# Reading a nanobody interface on a MazG-like domain

The binder, a nanobody, covers a surface of several helices and a short loop, where charged side chains lie beside hydrophobic ones. This surface belongs to an NTP pyrophosphohydrolase MazG-like domain-containing protein. All structures and binding outcomes here come from computer modelling, and none is measured.

Target: MKDLTTQIKKWAVDRNLHTADPNKQMLKLIEEVGELAQGMAKNNSKQIIDSIGDVYVVLVILSEQLGLNIEECVELAYQEIKDRKGKMINGVFVKEDDLK

Starting nanobody: QVQLVESGGGLVRTGGSLRLSCAASGSISSSYSFKWYRQAPGLQREWIATIARFGIIVYASSVEGRFTGSRENEETVYLYLNNLEPEDTAVYYCEVYVHATLETYWGQGTQVTVSS

Here is the predicted structure of the unmutated complex.
Amino acid sequence: MKDLTTQIKKWAVDRNLHTADPNKQMLKLIEEVGELAQGMAKNNSKQIIDSIGDVYVVLVILSEQLGLNIEECVELAYQEIKDRKGKMINGVFVKEDDLK
Amino acid sequence: QVQLVESGGGLVRTGGSLRLSCAASGSISSSYSFKWYRQAPGLQREWIATIARFGIIVYASSVEGRFTGSRENEETVYLYLNNLEPEDTAVYYCEVYVHATLETYWGQGTQVTVSS
Repeated sequence: MKDLTTQIKKWAVDRNLHTADPNKQMLKLIEEVGELAQGMAKNNSKQIIDSIGDVYVVLVILSEQLGLNIEECVELAYQEIKDRKGKMINGVFVKEDDLK
Repeated sequence: QVQLVESGGGLVRTGGSLRLSCAASGSISSSYSFKWYRQAPGLQREWIATIARFGIIVYASSVEGRFTGSRENEETVYLYLNNLEPEDTAVYYCEVYVHATLETYWGQGTQVTVSS
């Protein structure tokens, strides 16, 4: 299976998007999160699926613009949470430290 | 093709400081991201810092607060090693990631030895 993240990076490099202003890319991220929220509020399954994908594409490009690698960002995030303990309370995960 | 030269290693006493440098040469028009690793004898290579763009620097917990990264320009980065302890003895390596090509290059390493 091809690495879609690598293909997105190549697509961005071909268009010089990786050198563009990360502040404008951040605005695009907010737009796509807003579209995801709208899809969820309206129960629009196609909009939800498309917006989740678009958020990821935006994050890949933003990471490259900042001189980061999205896979490494995700690895660091996972290492922080992999042993985190807590409980589901009223449909929300509450960290053990917050359970007092 | 990109070549890396690390420098600044040496012998220091416990509590001492060093400045390591890493310089990339080759394509000047490319965006570069740098990482520092170290490898002590008999151990696996350990990631210690990432130096990205716009002042974004991330450290491993093992060195946070003692080591400071900085970027002089697109092609040169530093790693300041402060309050060195004998366990910091290692070969320190620079890695460069070339965003235009998605390629990774390694330097030859620079030895840091911390004595009591």

Numbering runs sequentially along each chain, not by an antibody scheme. Substitutions are always in the binder, and each variant is made from, and compared with, the best design so far.

## Variant 1

Problem: What does L102F do in CDR3?

Solution: Predicted affinity is higher, and L102F is kept. Leucine packs against the target's K9 and K10, while phenylalanine also reaches V13. The extra hydrophobic contact probably outweighs the packing lost between the binder's K35 and W47 and the target's E72 and L76, respectively.

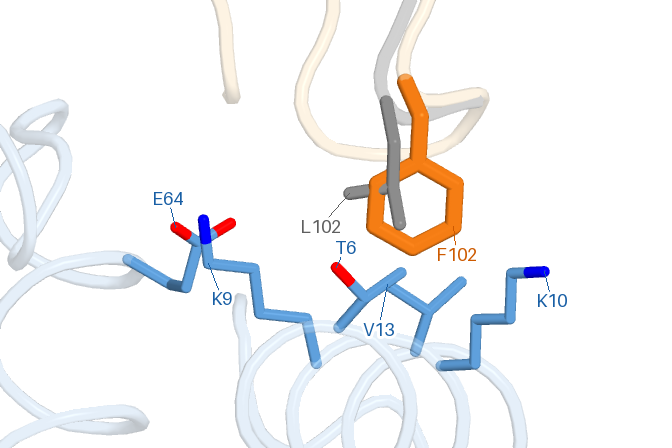
L102F beside target K9, K10 and V13, with the old side chain gray, the new one orange and target residues blue. Here and below, any dashes link polar atoms that lie close in one sampled model; the text goes by what most predictions agree on, which may be fewer bonds.

## Variant 2

Problem: How does R53F fare in CDR2?

Solution: It comes out ahead in the prediction and is carried forward. Both residues pack on target L66 and G67 and share a backbone hydrogen bond with L66. Arginine also hydrogen-bonds to the backbone of Q65, whereas phenylalanine packs against that residue. A flat, nonpolar ring seems to suit this helix end, even though the binder's H99 stops packing on target E64.

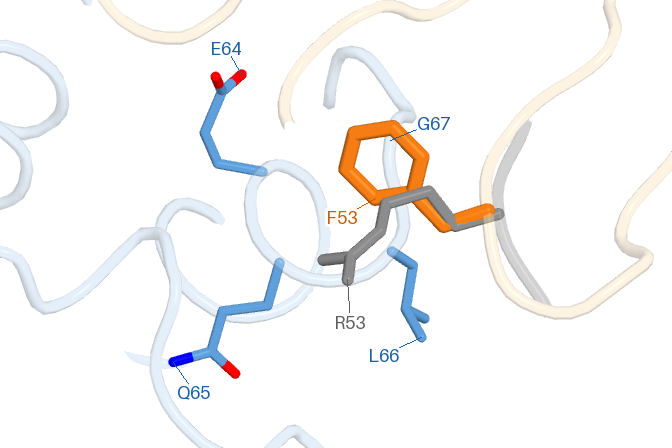
R53F with target Q65, L66 and G67.

## Variant 3

Problem: What follows from A52T in CDR2?

Solution: Computed binding drops sharply. Alanine rests against target G67 and L68, but with threonine the complex cannot be modelled reliably. There may be too little room for a branched side chain.

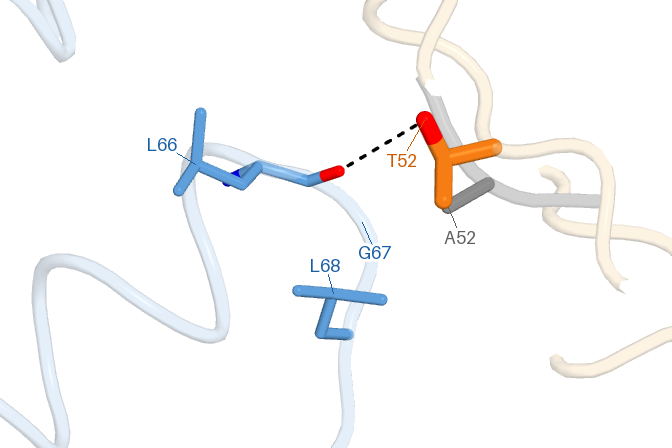
A52T near target G67 and L68.

## Variant 4

Problem: What is the effect of F53K?

Solution: It is predicted to destabilize the complex. Lysine preserves the contacts with target L66 and G67 but loses Q65, suggesting that a flexible, charged chain covers this surface less well than the ring.

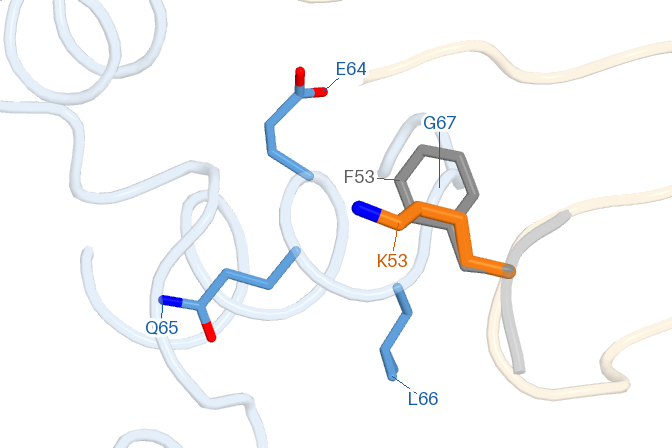
F53K with target Q65, L66 and G67.

## Variant 5

Problem: How does A100L in CDR3 compare?

Solution: Predicted affinity is lower. Alanine and leucine both merely graze target V13 and H18, so the added hydrophobic bulk gains nothing. The contacts do not explain the penalty itself.

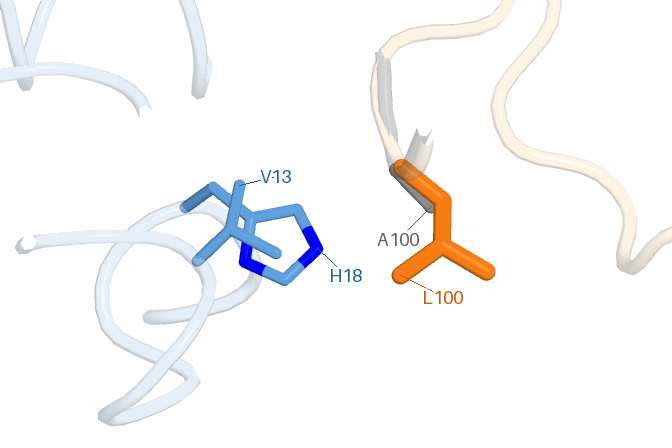
A100L near target V13 and H18.

## Variant 6

Problem: What happens with S31L+A100S+F102I, spanning CDR1 and CDR3?

Solution: Computed binding goes up, and all three substitutions are kept. Position 31 still only brushes target H18 and T19, as position 100 does V13 and H18. Isoleucine at 102 holds K9 and V13 but releases K10.

Elsewhere, the binder's S33 gains a hydrogen bond to the backbone of target G67, and its T50 now packs on and hydrogen-bonds to target E72. These contacts may account for the gain, but no single substitution can be credited.

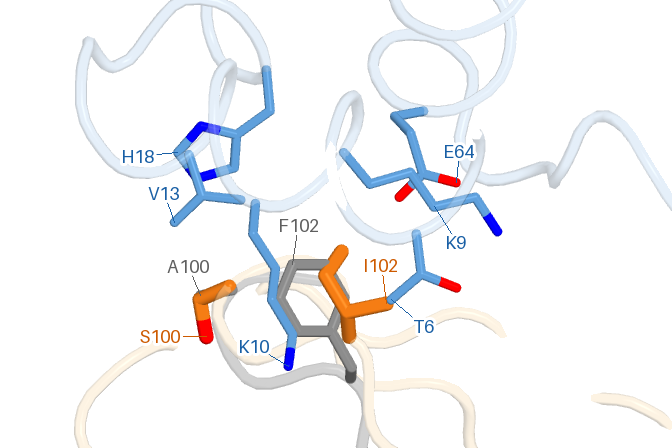
F102I+A100S with target K9, K10, V13 and H18.

## Variant 7

Problem: Where does F53L leave the design?

Solution: It falls far behind in the prediction. Leucine retains target L66 and G67 but misses Q65. The binder also loses T50 packing on E72, H99 packing on L68 and the Y97 hydrogen bond to K9. Hydrophobicity alone is apparently not enough here.

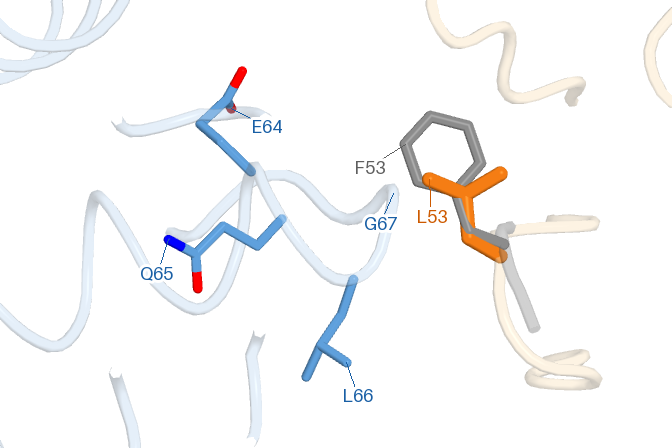
F53L with target Q65, L66 and G67.

## Variant 8

Problem: What does S100Y do?

Solution: Computed binding goes down. Tyrosine packs on target V13, which serine only skims, but the binder's I102 loses its own contact with V13. The ring may simply displace a useful neighbour.

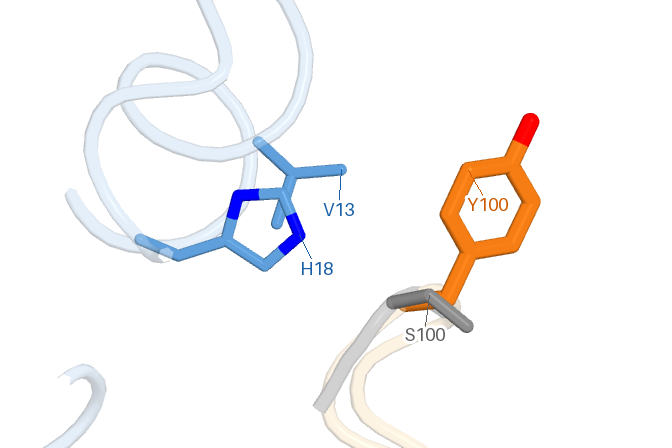
S100Y near target V13 and H18.

## Variant 9

Problem: How does A52I+F54M+S100N fare across CDR2 and CDR3?

Solution: Predicted affinity is much lower, and no dependable binding arrangement emerges. Beforehand, A52 packs on target G67 and L68, F54 lies against P22 and L66, and S100 is peripheral. Crowding at 52 would fit the A52T result, but the three effects cannot be separated.

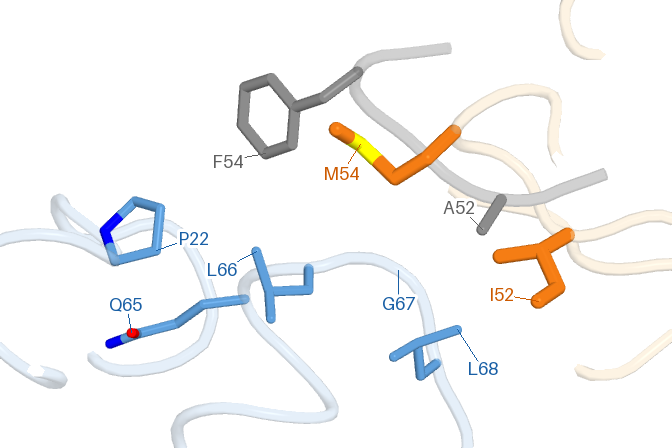
A52I+F54M with target P22, L66, G67 and L68.

## Variant 10

Problem: What is the effect of S100D?

Solution: Predicted affinity is about the same, so serine stays. Aspartate turns a glancing contact with target H18 into a hydrogen bond. At the edge of an interface, such a bond may only replace one made with water.

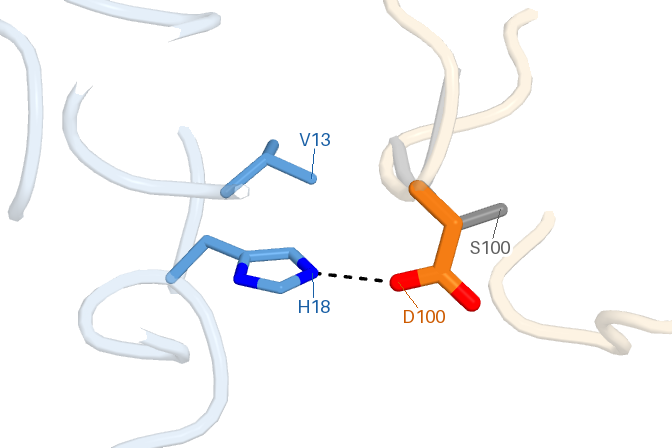
S100D near target V13 and H18.

## Variant 11

Problem: How does S100L compare?

Solution: It is predicted to destabilize the complex greatly. Like serine, leucine hardly meets target V13 and H18, and the binder's T50 stops packing on target E72. This echoes A100L, although the contacts do not explain so large a loss.

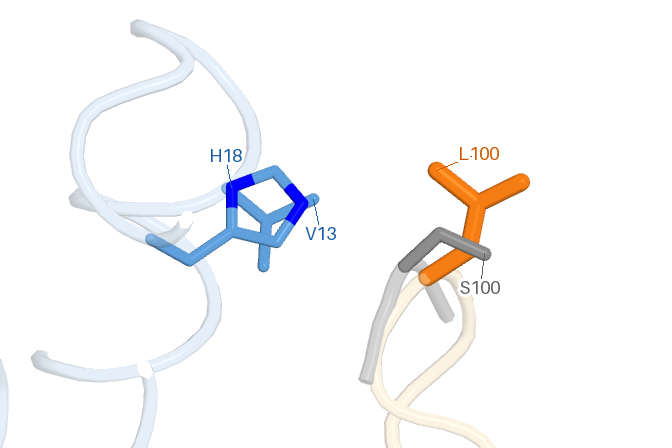
S100L near target V13 and H18.

## Variant 12

Problem: What follows from F53Y?

Solution: Computed binding falls steeply. Tyrosine packs only on target G67, giving up Q65 and L66 along with the backbone hydrogen bond. The added hydroxyl may prevent the ring from seating as phenylalanine does.

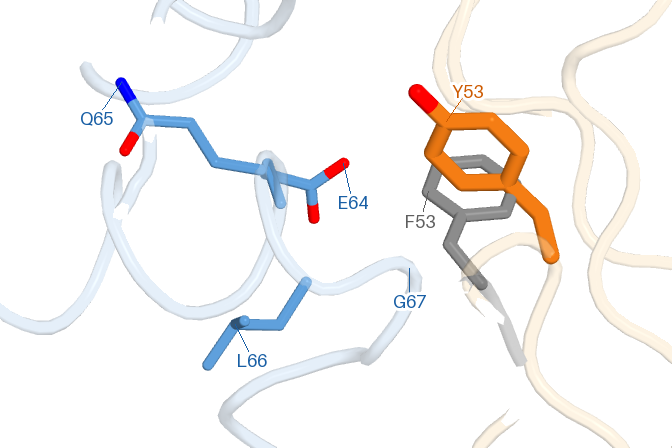
F53Y with target Q65, L66 and G67.

## Variant 13

Problem: What does S100E do?

Solution: It comes out roughly level in the prediction and is not adopted. Glutamate, like serine, sits at the fringe of target V13 and H18. Its tolerance suggests that length matters less here than hydrophobic bulk.

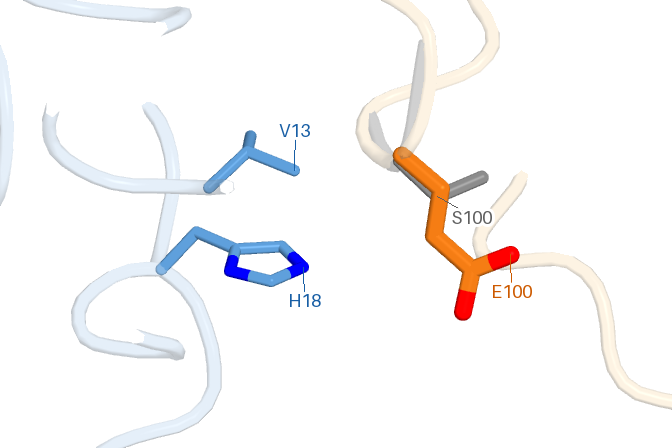
S100E near target V13 and H18.

## Variant 14

Problem: How does F53M fare?

Solution: Predicted affinity is far lower. Phenylalanine spans target Q65, L66 and G67, whereas methionine yields no trustworthy model of the complex. A flexible chain may lack the shape needed to anchor CDR2.

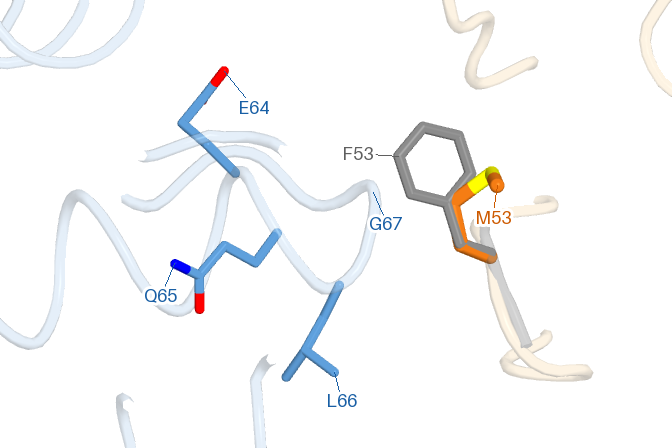
F53M with target Q65, L66 and G67.

## Variant 15

Problem: What happens with Y97P in CDR3?

Solution: The variant comes out well behind in the prediction. Tyrosine hydrogen-bonds to target K9 and E64 and packs on E64 and N69, while proline makes no lasting contact.

The nanobody shifts, bringing its I56 onto target L68 and its H99 onto H18. Meanwhile T50 loses E72, and H99 stops packing on E64. Both the missing tyrosine and proline's backbone constraint could contribute.

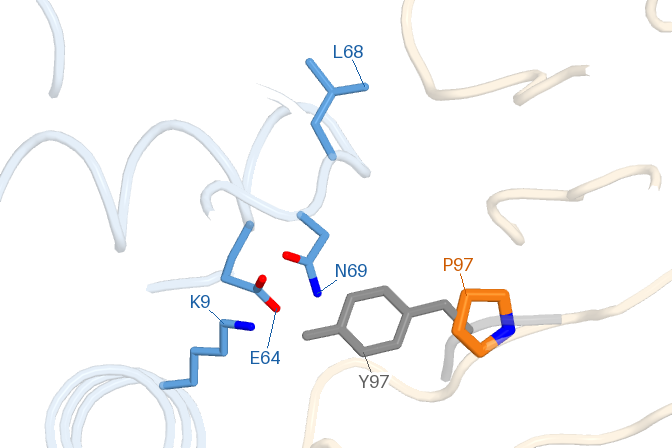
Y97P with target K9, E64 and N69.

## Variant 16

Problem: What is the effect of I28S+H99P+S100D, in CDR1 and CDR3?

Solution: Computed binding is greatly reduced. Position 28 has no persistent target contact before or after. H99 hydrogen-bonds to target E64 and packs on E64, G67 and L68, but proline only grazes V13 and H18. D100 again bonds to H18.

The binder also loses T50's hold on E72 and Y97's bond to K9, and its E95 approaches the like-charged target E72. Since S100D alone is neutral in the prediction, H99P is the likeliest cause, though it is not tested separately.

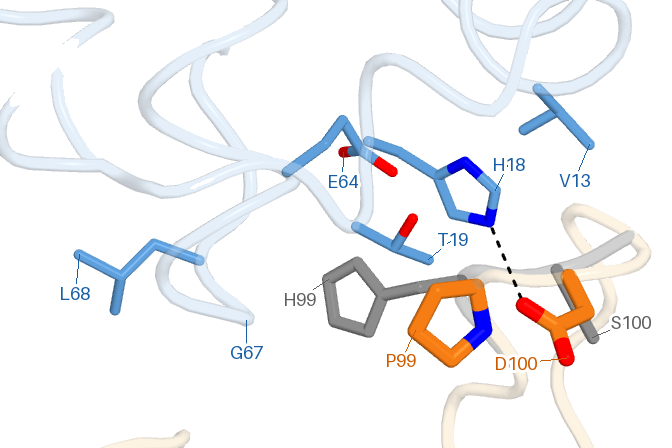
H99P+S100D with target V13, H18, E64, G67 and L68.

## Variant 17

Problem: Where does F53R leave the design?

Solution: It is predicted to destabilize the complex strongly. Arginine again trades packing on target Q65 for a hydrogen bond to its backbone, keeping L66 and G67. The binder's L31 gains packing on T19, but Y97 loses its K9 bond and N69 packing, and H99 leaves L68. The result agrees with variant 2.

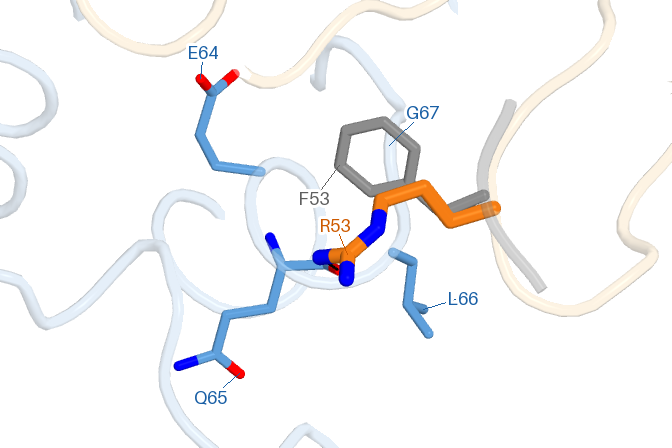
F53R with target Q65, L66 and G67.

## Variant 18

Problem: How does I102Y compare?

Solution: Predicted affinity is lower. Tyrosine keeps target V13 but exchanges K9 for K10. The binder's S33 loses its bond to G67, and T50 loses E72. As phenylalanine fits here earlier, the hydroxyl may matter more than the ring.

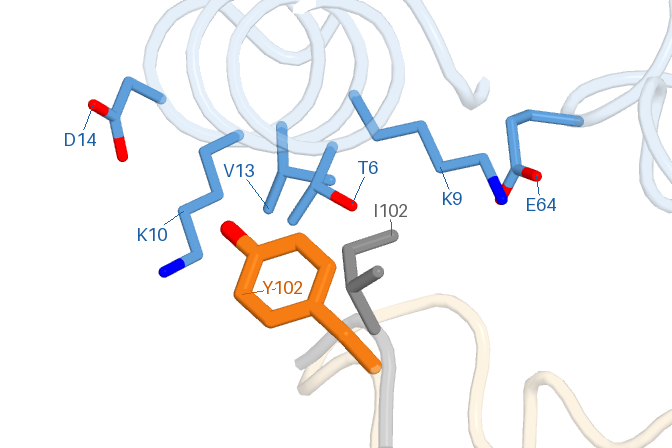
I102Y with target K9, K10 and V13.

## What this target wants

The overall best is variant 6, which differs from the start by S31L+R53F+A100S+L102I. Its predicted affinity is much higher than the starting design's, and its interface is modelled with moderate confidence.

Final nanobody: QVQLVESGGGLVRTGGSLRLSCAASGSISSLYSFKWYRQAPGLQREWIATIAFFGIIVYASSVEGRFTGSRENEETVYLYLNNLEPEDTAVYYCEVYVHSTIETYWGQGTQVTVSS

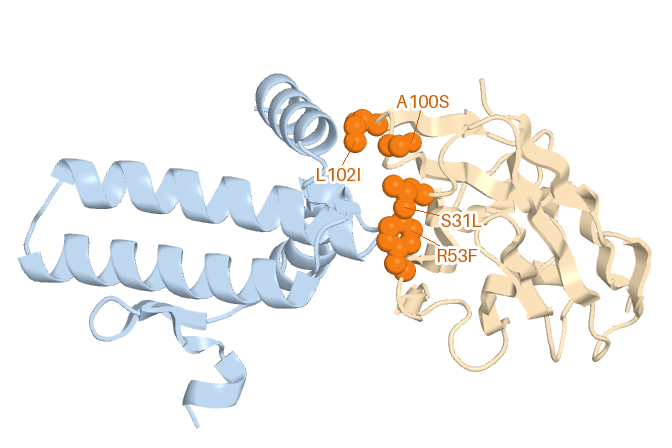
The final complex, with the target pale blue, the binder pale orange and side chains that differ from the start as orange spheres.

The predictions favor a close, nonpolar fit between CDR2 and the target's Q65 to L68. That means a small alanine at binder position 52 and phenylalanine specifically at 53. In CDR3, they favor keeping Y97 and H99, whose rings combine packing with hydrogen bonds around target E64. Position 102 does best with a hydrophobic side chain that reaches both K9 and V13.

Other binder residues support the modelled interface without being tested individually. S33 bonds to target G67, K35 forms a salt bridge with E72, T50 bonds to E72, and W47 packs on L76. F54 and I56 cover L66, with F54 also reaching P22.

At the edge, position 100 accepts serine or an acidic residue. The predictions argue against leucine or tyrosine there, branching at 52, tyrosine at 102, proline at 97 and probably 99, and every replacement tried for F53.